The target was a DUF1844 domain-containing protein from Desulfurella, or possibly one domain of it.

Target sequence: MTFEEFILSVAGGAYVQLGIVEDPFDNTKKIDLDMAKASIELLEMLKEKTKNNLTKDEQDLIDSIIYDLNEKYNEKQNKQVRQ

Starting nanobody (VHH), numbered sequentially along the chain: EVQLVESGGGLVQPGGSLRLSCAASGRTSSIASMAWFRQAPGQEREFVAGIRLFDDSTLYADSVRGRFTNSRDNSKNTLYLQMNSLRAEDTAVYYCAAGRTLDIEDLRKPEKFTYWGQGTLVTVSS

Predicted structure:
């Protein structure tokens, strides 16, 4: 398993938890913001622990994934606040 | 780094067919999505078709739905665009793009793609 494959696997889980990708076990879209945030925080921790130790492609991948997941998280959080 | 090379463009009559290929090479494990965009002279780049690589979910622009089909050969990291029932308004430079998004609706957004090919010209003319 490469670093990129691992990052995309964690990201895939976060997208499921954000309701963007269907849960592979029941084919439903459900939102679990607490779990999604935990997955994003995991990626942020990996980015910090690997600081100055990644190739350009690896750095670009984890940066773009974290950016997109945070953007999607904020969109989903804003929708839940509107009751 | 990922390199994308398009091929298969050319001149074709209205109603004809053409198949475009986009070969990806390099660190292809870093991409999660691929798409075709097109740009006619004086126009903005327009989304044509896209695919999310982990499940092959596809999205098509309304203007090409039913006429164009994405497919790919995972063993060769190659994306294909089969274009049928071609019309004059399909004339454009077609670009292959690759990115990291897993949100199918983001396939429409050129800013979500990190890697771009040089383009291949498709001309549909009598």
């Amino acid at each position: 398993m490469t670093f990129e494959e691992f990052i995309l696997s964690v990201a895939g889980g976060a997208y499921v938890q954000l309701g963007i990708v269907e849960d592979p076990f029941d084919n439903t879209k459900k939102i679990d913001l607490d779990m999604a945030k935990a997955s994003i925080e995991l990626l942020e921790m990996l980015k910090e622990k690997t600081k100055n130790n990644l190739t350009k492609d690896e750095q670009d991948l984890i940066d773009s994934i974290i950016y997109d997941l945070n953007e999607k998280y904020n969109e989903k959080q804003n929708k839940q606040v509107r009751q | 780094e990922v390199q994308l090379v398009e091929s298969g463009g050319g001149l074709v009559q209205p109603g004809g067919s053409l198949r475009l290929s986009c070969a990806a090479s390099g660190r292809t494990s870093s991409i999660a999505s691929m798409a075709w965009f097109r740009q006619a002279p004086g126009q903005e780049r327009e989304f044509v078709a896209g695919i999310r690589l982990f499940d092959d979910s596809t999205l098509y622009a309304d203007s090409v739905r039913g006429r164009f089909t994405n497919s790919r050969d995972n063993s060769k990291n190659t994306l294909y665009l089969q274009m049928n029932s071609l019309r004059a308004e399909d004339t454009a430079v077609y670009y292959c793009a690759a990115g990291r998004t897993l949100d199918i609706e983001d396939l429409r957004k050129p800013e979500k793609f990190t890697y771009w090919g040089q383009g291949t010209l498709v001309t549909v003319s009598s």

Every structure and binding outcome described here came from computational prediction, and none was measured.

The first variant put lysine in place of Leu102 and threonine in place of Asp106, both in the binder's CDR3, and it underperformed the starting design in silico. Neither molecule had a reliably modelled position on the target, so no contacts could explain the difference. The starting design remained the template, the best design so far and the basis for further replacements.

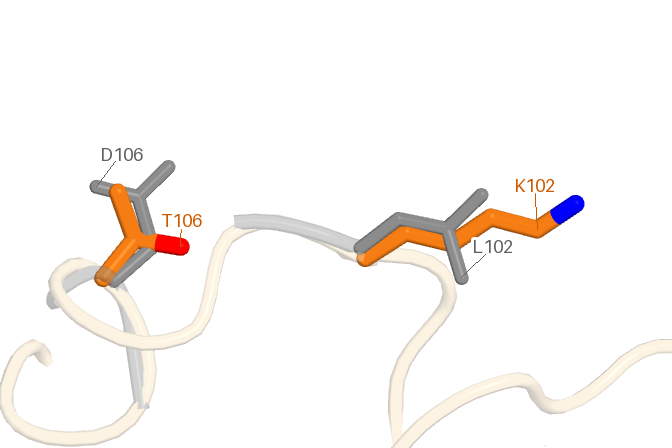
Lysine in place of Leu102 and threonine in place of Asp106, with the old binder laid onto the new pose; close-ups show old side chains in gray, new ones in orange and target residues in blue, though none lies near enough here. Each close-up shows one of several predicted models, with close polar atoms joined by dashes; a bond that most other predictions lack is treated as absent in the text.

Serine in place of Arg52 in CDR2, together with aspartate in place of Leu102, was predicted to weaken binding. The pair made the binder more negative, which might suit an acidic target poorly, but the binding mode was too uncertain to confirm this. The template was kept.

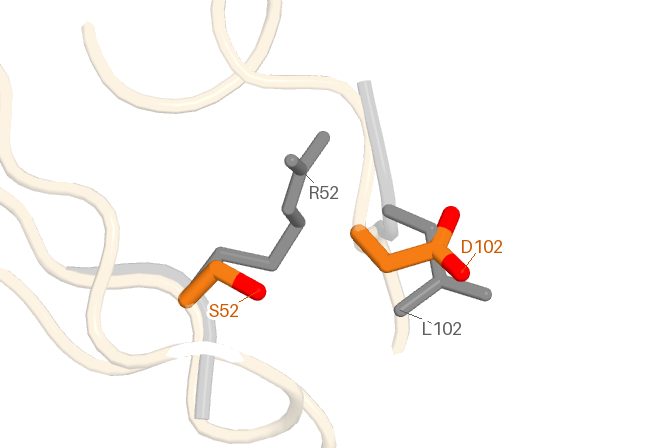
Aspartate in place of Leu102 and serine in place of Arg52, with the old binder laid onto the new pose and no target residue within range.

With methionine in place of Ser30 in CDR1 and threonine in place of Leu102, the binder was inferior to the template by the score. Position 102 became smaller and more polar while position 30 became more hydrophobic. The model again found no dependable placement, leaving the cause unknown, and both replacements were dropped.

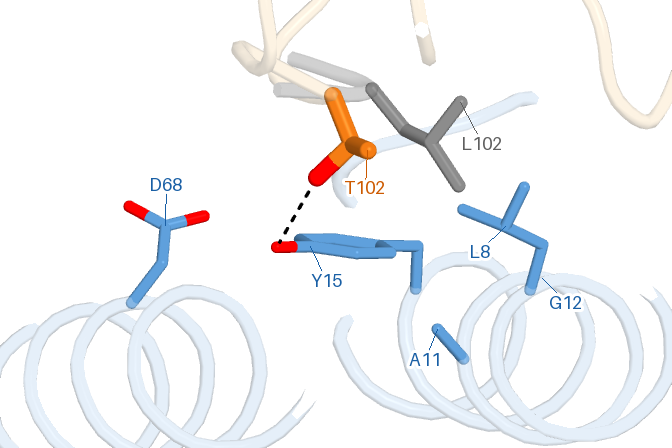
Threonine in place of Leu102, with target residues Leu8, Ala11, Gly12, Tyr15 and Asp68.

Glutamate in place of Phe54 in CDR2 and isoleucine in place of Leu102 were jointly computed to be unfavorable. Isoleucine preserved the hydrophobic character of leucine, whereas glutamate exchanged an aromatic ring for a charge. With the pose still unresolved, neither could be singled out, and the template stood.

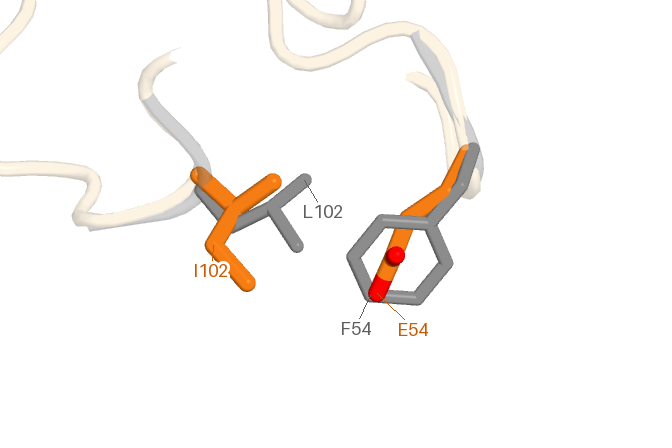
Isoleucine in place of Leu102 and glutamate in place of Phe54, with the old binder laid onto the new pose and no target residue close enough to draw.

A variant with methionine in place of Arg27 in CDR1 and alanine in place of Thr101 in CDR3 was expected to reduce affinity. It gave up a positive charge and a hydroxyl group, but its orientation on the target was too doubtful to link either to a contact. It was set aside.

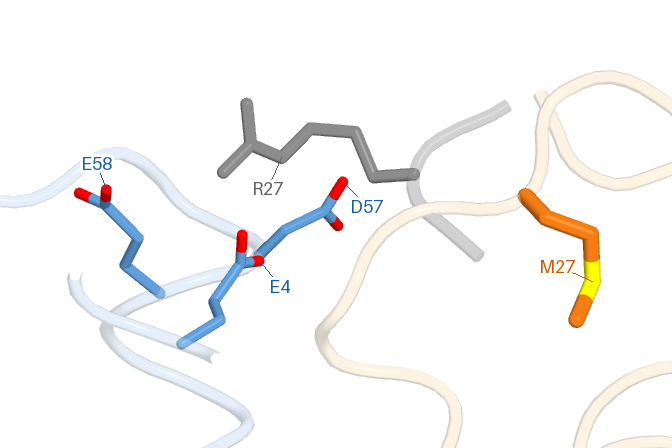
Methionine in place of Arg27, with target residues Glu4, Asp57 and Glu58.

Isoleucine in place of Phe54, combined with tyrosine in place of Phe113 in CDR3, left predicted binding about the same. Unlike the template, this variant could be placed on the target: Ile54 rested against target Val21, while Tyr113 made no lasting contact. That small hydrophobic contact came with no clear advantage, so the template did not change.

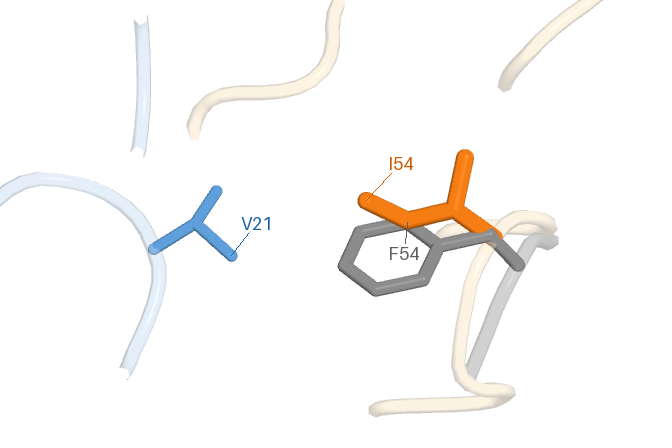
Isoleucine in place of Phe54, with target Val21.

Phenylalanine in place of Leu102, on its own, was predicted to strengthen binding greatly. Where the leucine design had no settled pose, the new ring packed against target Leu8, Gly12 and Tyr15. Glycine's lack of a side chain can leave a shallow hollow on a helix, and a flat ring probably filled this one well between its hydrophobic neighbors. This variant became the template.

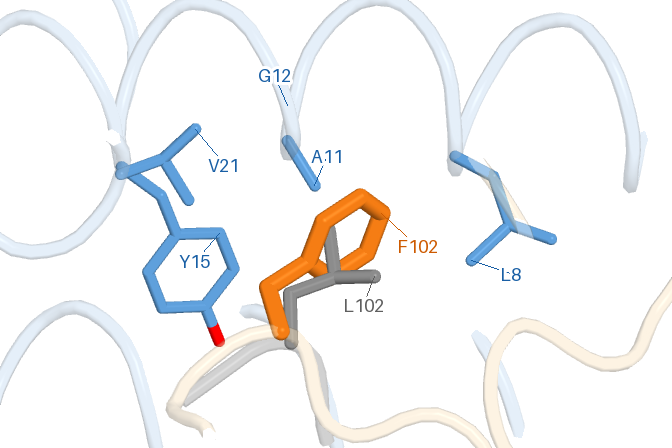
Phenylalanine in place of Leu102, with target residues Leu8, Ala11, Gly12, Tyr15 and Val21.

Leucine in place of Ser29 in CDR1 underperformed the new template in silico. Serine had sat against target Glu5, whereas leucine only grazed Glu5 and Leu8. Binder Arg27 gained packing and a salt bridge with target Asp57, but binder Ser30 lost its contact with target Glu4, and binder Phe102 lost target Gly12. The bulkier side chain may have nudged the loops off the helix. Serine was retained.

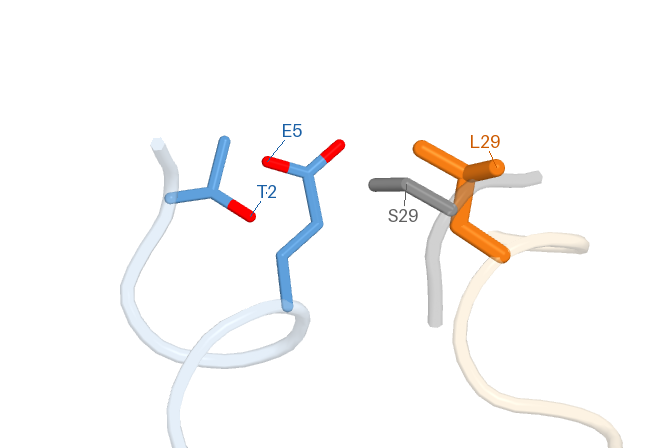
Leucine in place of Ser29, with target residues Thr2 and Glu5.

Glutamine in place of Thr114 in CDR3 was computed to be roughly neutral. Neither side chain engaged the target consistently, which fitted an exchange of polar residues away from the interface. The replacement was not adopted.

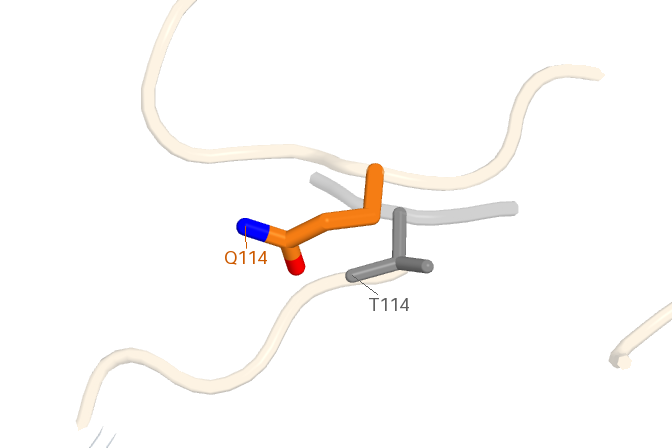
Glutamine in place of Thr114, with no target residue near enough to show.

The pairing of glycine in place of Arg100 in CDR3 with histidine in place of Phe102 was expected to reduce affinity sharply. In the template, Arg100 lay against target Leu61 and Phe102 against target Leu8, Gly12 and Tyr15; the variant could no longer be placed reliably. Deleting one packing side chain and making the other smaller and more polar could both have contributed. The template was unchanged.

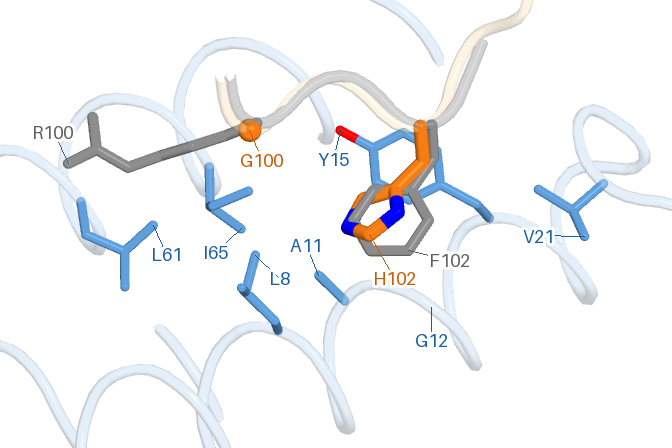
Histidine in place of Phe102 and glycine in place of Arg100, laid onto the earlier design's pose, with target residues including Leu8, Gly12, Tyr15 and Leu61.

A variant carrying isoleucine in place of Phe54 and tryptophan in place of Phe113 was superior to the template by the score. Phe54 had packed against target Val21, while Ile54 merely brushed Val21 and Gly12; position 113 had no persistent target contact before or after. The gains appeared nearby: binder Arg52 formed a hydrogen bond to the backbone of target Ile20, and both Arg52 and binder Phe102 now packed against Val21. The smaller residue at 54 may have made room for them, although an indirect effect of tryptophan could not be excluded. Both replacements entered the template.

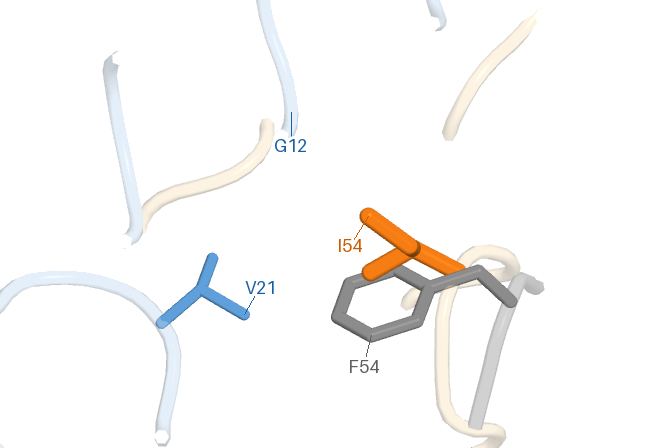
Isoleucine in place of Phe54, with target residues Gly12 and Val21.

Glycine in place of Asp55 in CDR2 was predicted to weaken binding severely. Aspartate had been close to the like-charged target Glu22, while glycine only skimmed target Tyr15, Ile20 and Val21. The binder also shifted. Its Arg27 traded a salt bridge with target Glu4 for one with Glu5, and its Glu1 lost a backbone hydrogen bond to target Asp57. New contacts from binder Ser29 to target Glu5 and binder Ala32 to target Leu8 evidently did not compensate. Aspartate may have helped shape the loop despite the apparent repulsion, and it was kept.

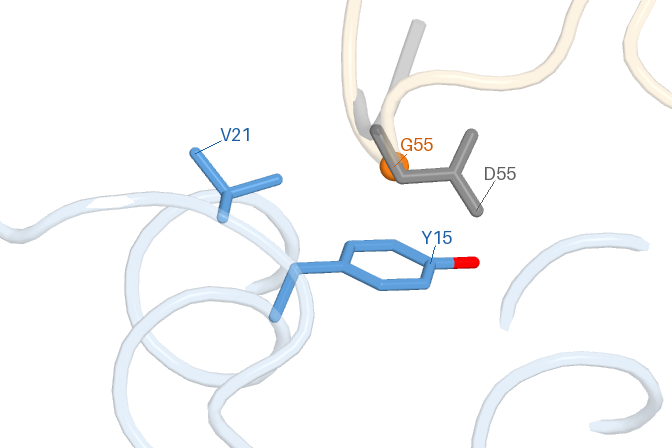
Glycine in place of Asp55, with the old binder laid onto the new pose, beside target Tyr15 and Val21.

Histidine in place of Asp55, along with histidine in place of Lys112 in CDR3, was computed to be highly unfavorable. His55 packed against target Tyr15 and hydrogen-bonded to target Asp68. Lys112 had formed a salt bridge with target Glu71, albeit near the like-charged target Lys72, whereas His112 held no stable contact. The pose moved, with binder Arg27 again switching from target Glu4 to Glu5 and binder Arg52 pairing with target Asp68. Two different substitutes for Asp55 had now accompanied a shift, suggesting that it supported the template's orientation, though losing the lysine may also have mattered. Neither histidine was carried forward.

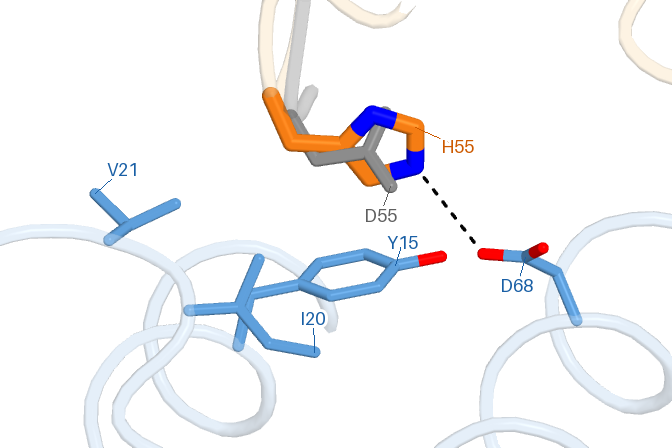
Histidine in place of Asp55, with the old binder laid onto the new pose, beside target Tyr15, Ile20, Val21 and Asp68.

Lysine in place of Ser57 in CDR2, with isoleucine in place of Thr101, was expected to enhance affinity. Serine had made no regular target contact, but the longer, positive lysine reached target Glu22 and formed a salt bridge. Position 101 had no steady partner with either side chain. The new charge pair was the likelier explanation, although the replacements were not tested separately. This variant took over as the template.

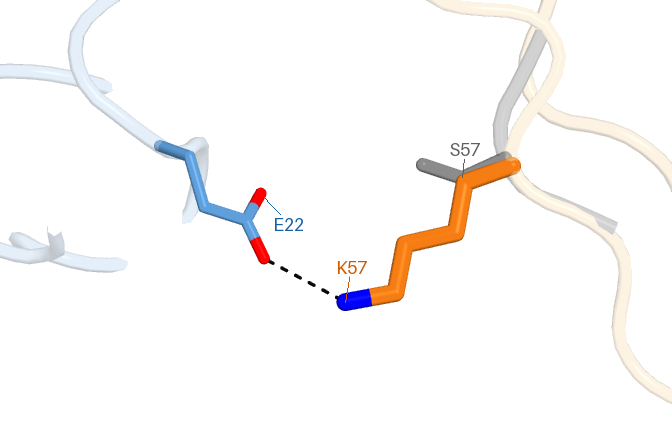
Lysine in place of Ser57, with target Glu22.

With leucine in place of Arg100 and asparagine in place of Asp103 in CDR3, the binder underperformed in silico by a wide margin. Arg100 had packed against target Leu61, while Asp103 had packed against target Ile20 and Lys72 and formed a salt bridge with that lysine. The variant had no trustworthy pose. Neutral asparagine could not maintain the ion pair, and leucine lacked arginine's reach and charge, so either loss may have mattered. The template was retained.

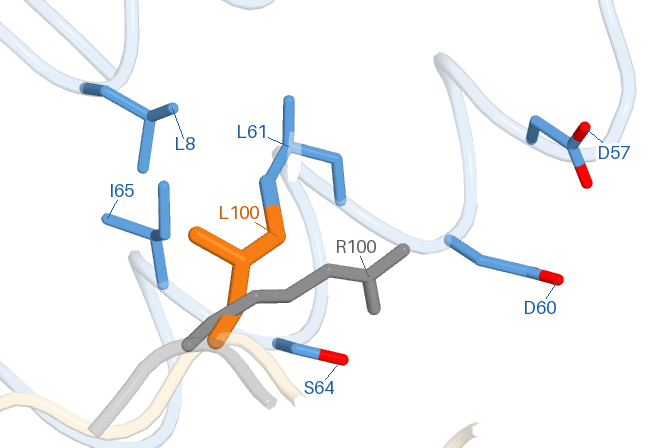
Leucine in place of Arg100, with target residues including Asp57, Asp60, Leu61 and Ile65.

Tyrosine in place of Arg100 and tryptophan in place of Phe102 gave a variant that was far inferior by the score. Tyrosine preserved the contact with target Leu61. Tryptophan kept target Gly12, Tyr15 and Val21 but lost Leu8 and Ala11, which phenylalanine had also covered. Binder Ser29 came away from target Glu5, and binder Arg52 from target Val21. The larger ring may have fitted the hollow poorly, though arginine's charge was lost at the same time. Both replacements were discarded.

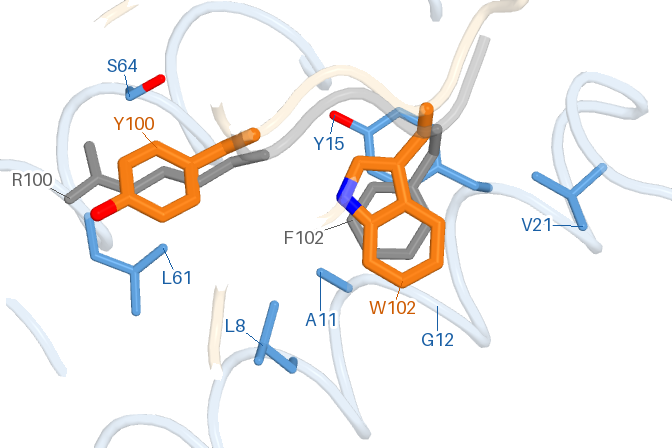
Tryptophan in place of Phe102 and tyrosine in place of Arg100, with target residues including Leu8, Ala11, Gly12, Tyr15, Val21 and Leu61.

Predicted binding weakened greatly with lysine in place of Arg27 and threonine in place of Asp106. In the template, Arg27 formed a salt bridge with target Glu4, and Asp106 formed one with target Lys72 while lying near the like-charged target Asp68. The variant's placement became uncertain. Lysine kept the charge but lacked arginine's broad hydrogen-bonding group, and threonine could not form a salt bridge; their separate effects were unresolved. The template stayed as it was.

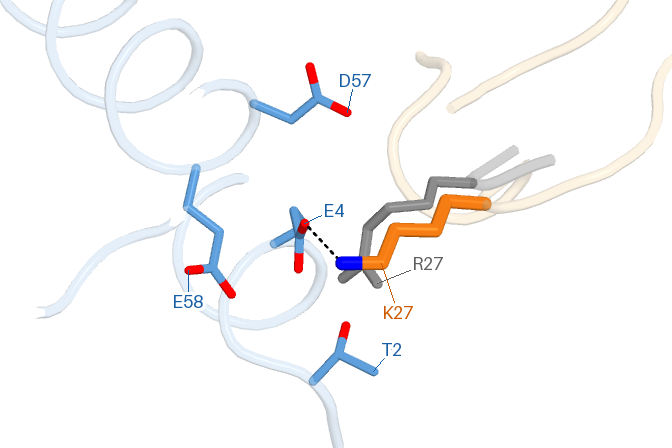
Lysine in place of Arg27, with target residues Thr2, Glu4, Asp57 and Glu58.

Glutamine in place of Ser29 and phenylalanine in place of Arg100 were together expected to reduce affinity. Like their predecessors, they packed against target Glu5 and Leu61 respectively, so the contacts did not explain the decline. Every variant lacking Arg100 had fared worse, perhaps because a positive charge suited the nearby acidic surface, but each had also carried a second replacement. This pair was not kept.

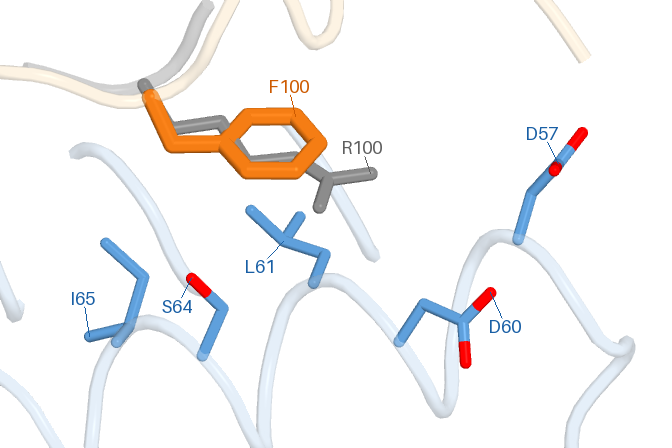
Phenylalanine in place of Arg100, with target residues Asp57, Asp60, Leu61, Ser64 and Ile65.

The best design overall carried isoleucine in place of Phe54, lysine in place of Ser57, isoleucine in place of Thr101, phenylalanine in place of Leu102 and tryptophan in place of Phe113. It far outperformed the starting design in silico, and its interface was modelled with confidence.

Final sequence: EVQLVESGGGLVQPGGSLRLSCAASGRTSSIASMAWFRQAPGQEREFVAGIRLIDDKTLYADSVRGRFTNSRDNSKNTLYLQMNSLRAEDTAVYYCAAGRIFDIEDLRKPEKWTYWGQGTLVTVSS

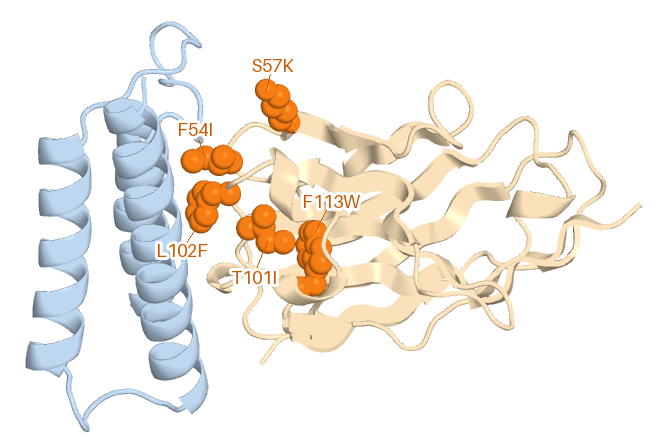
The whole final complex, with the target in pale blue, the binder in pale orange and the side chains that differ from the start as orange spheres.

Above all, the predictions favored phenylalanine at binder position 102, covering the patch formed by target Leu8, Ala11, Gly12, Tyr15 and Val21. Around this hydrophobic center they favored complementary charges: binder Arg27 with target Glu4, binder Arg52 and Lys57 with target Glu22, binder Asp103 and Asp106 with target Lys72, and binder Lys112 with target Asp68 and Glu71. Binder Arg52 also held the target's Ile20 backbone and Val21, with isoleucine tolerated nearby at 54. Small serines at binder positions 29 and 30 lay against target Glu5 and Glu4, and binder Arg100 lay against target Leu61.

The predictions argued against extra bulk at binder position 29 and against removing Asp55 simply because it sat near a like charge. They also disfavored other rings at 102, uncharged residues at 100 and disruption of the salt bridges, although that evidence came from paired replacements and was less certain for any one position.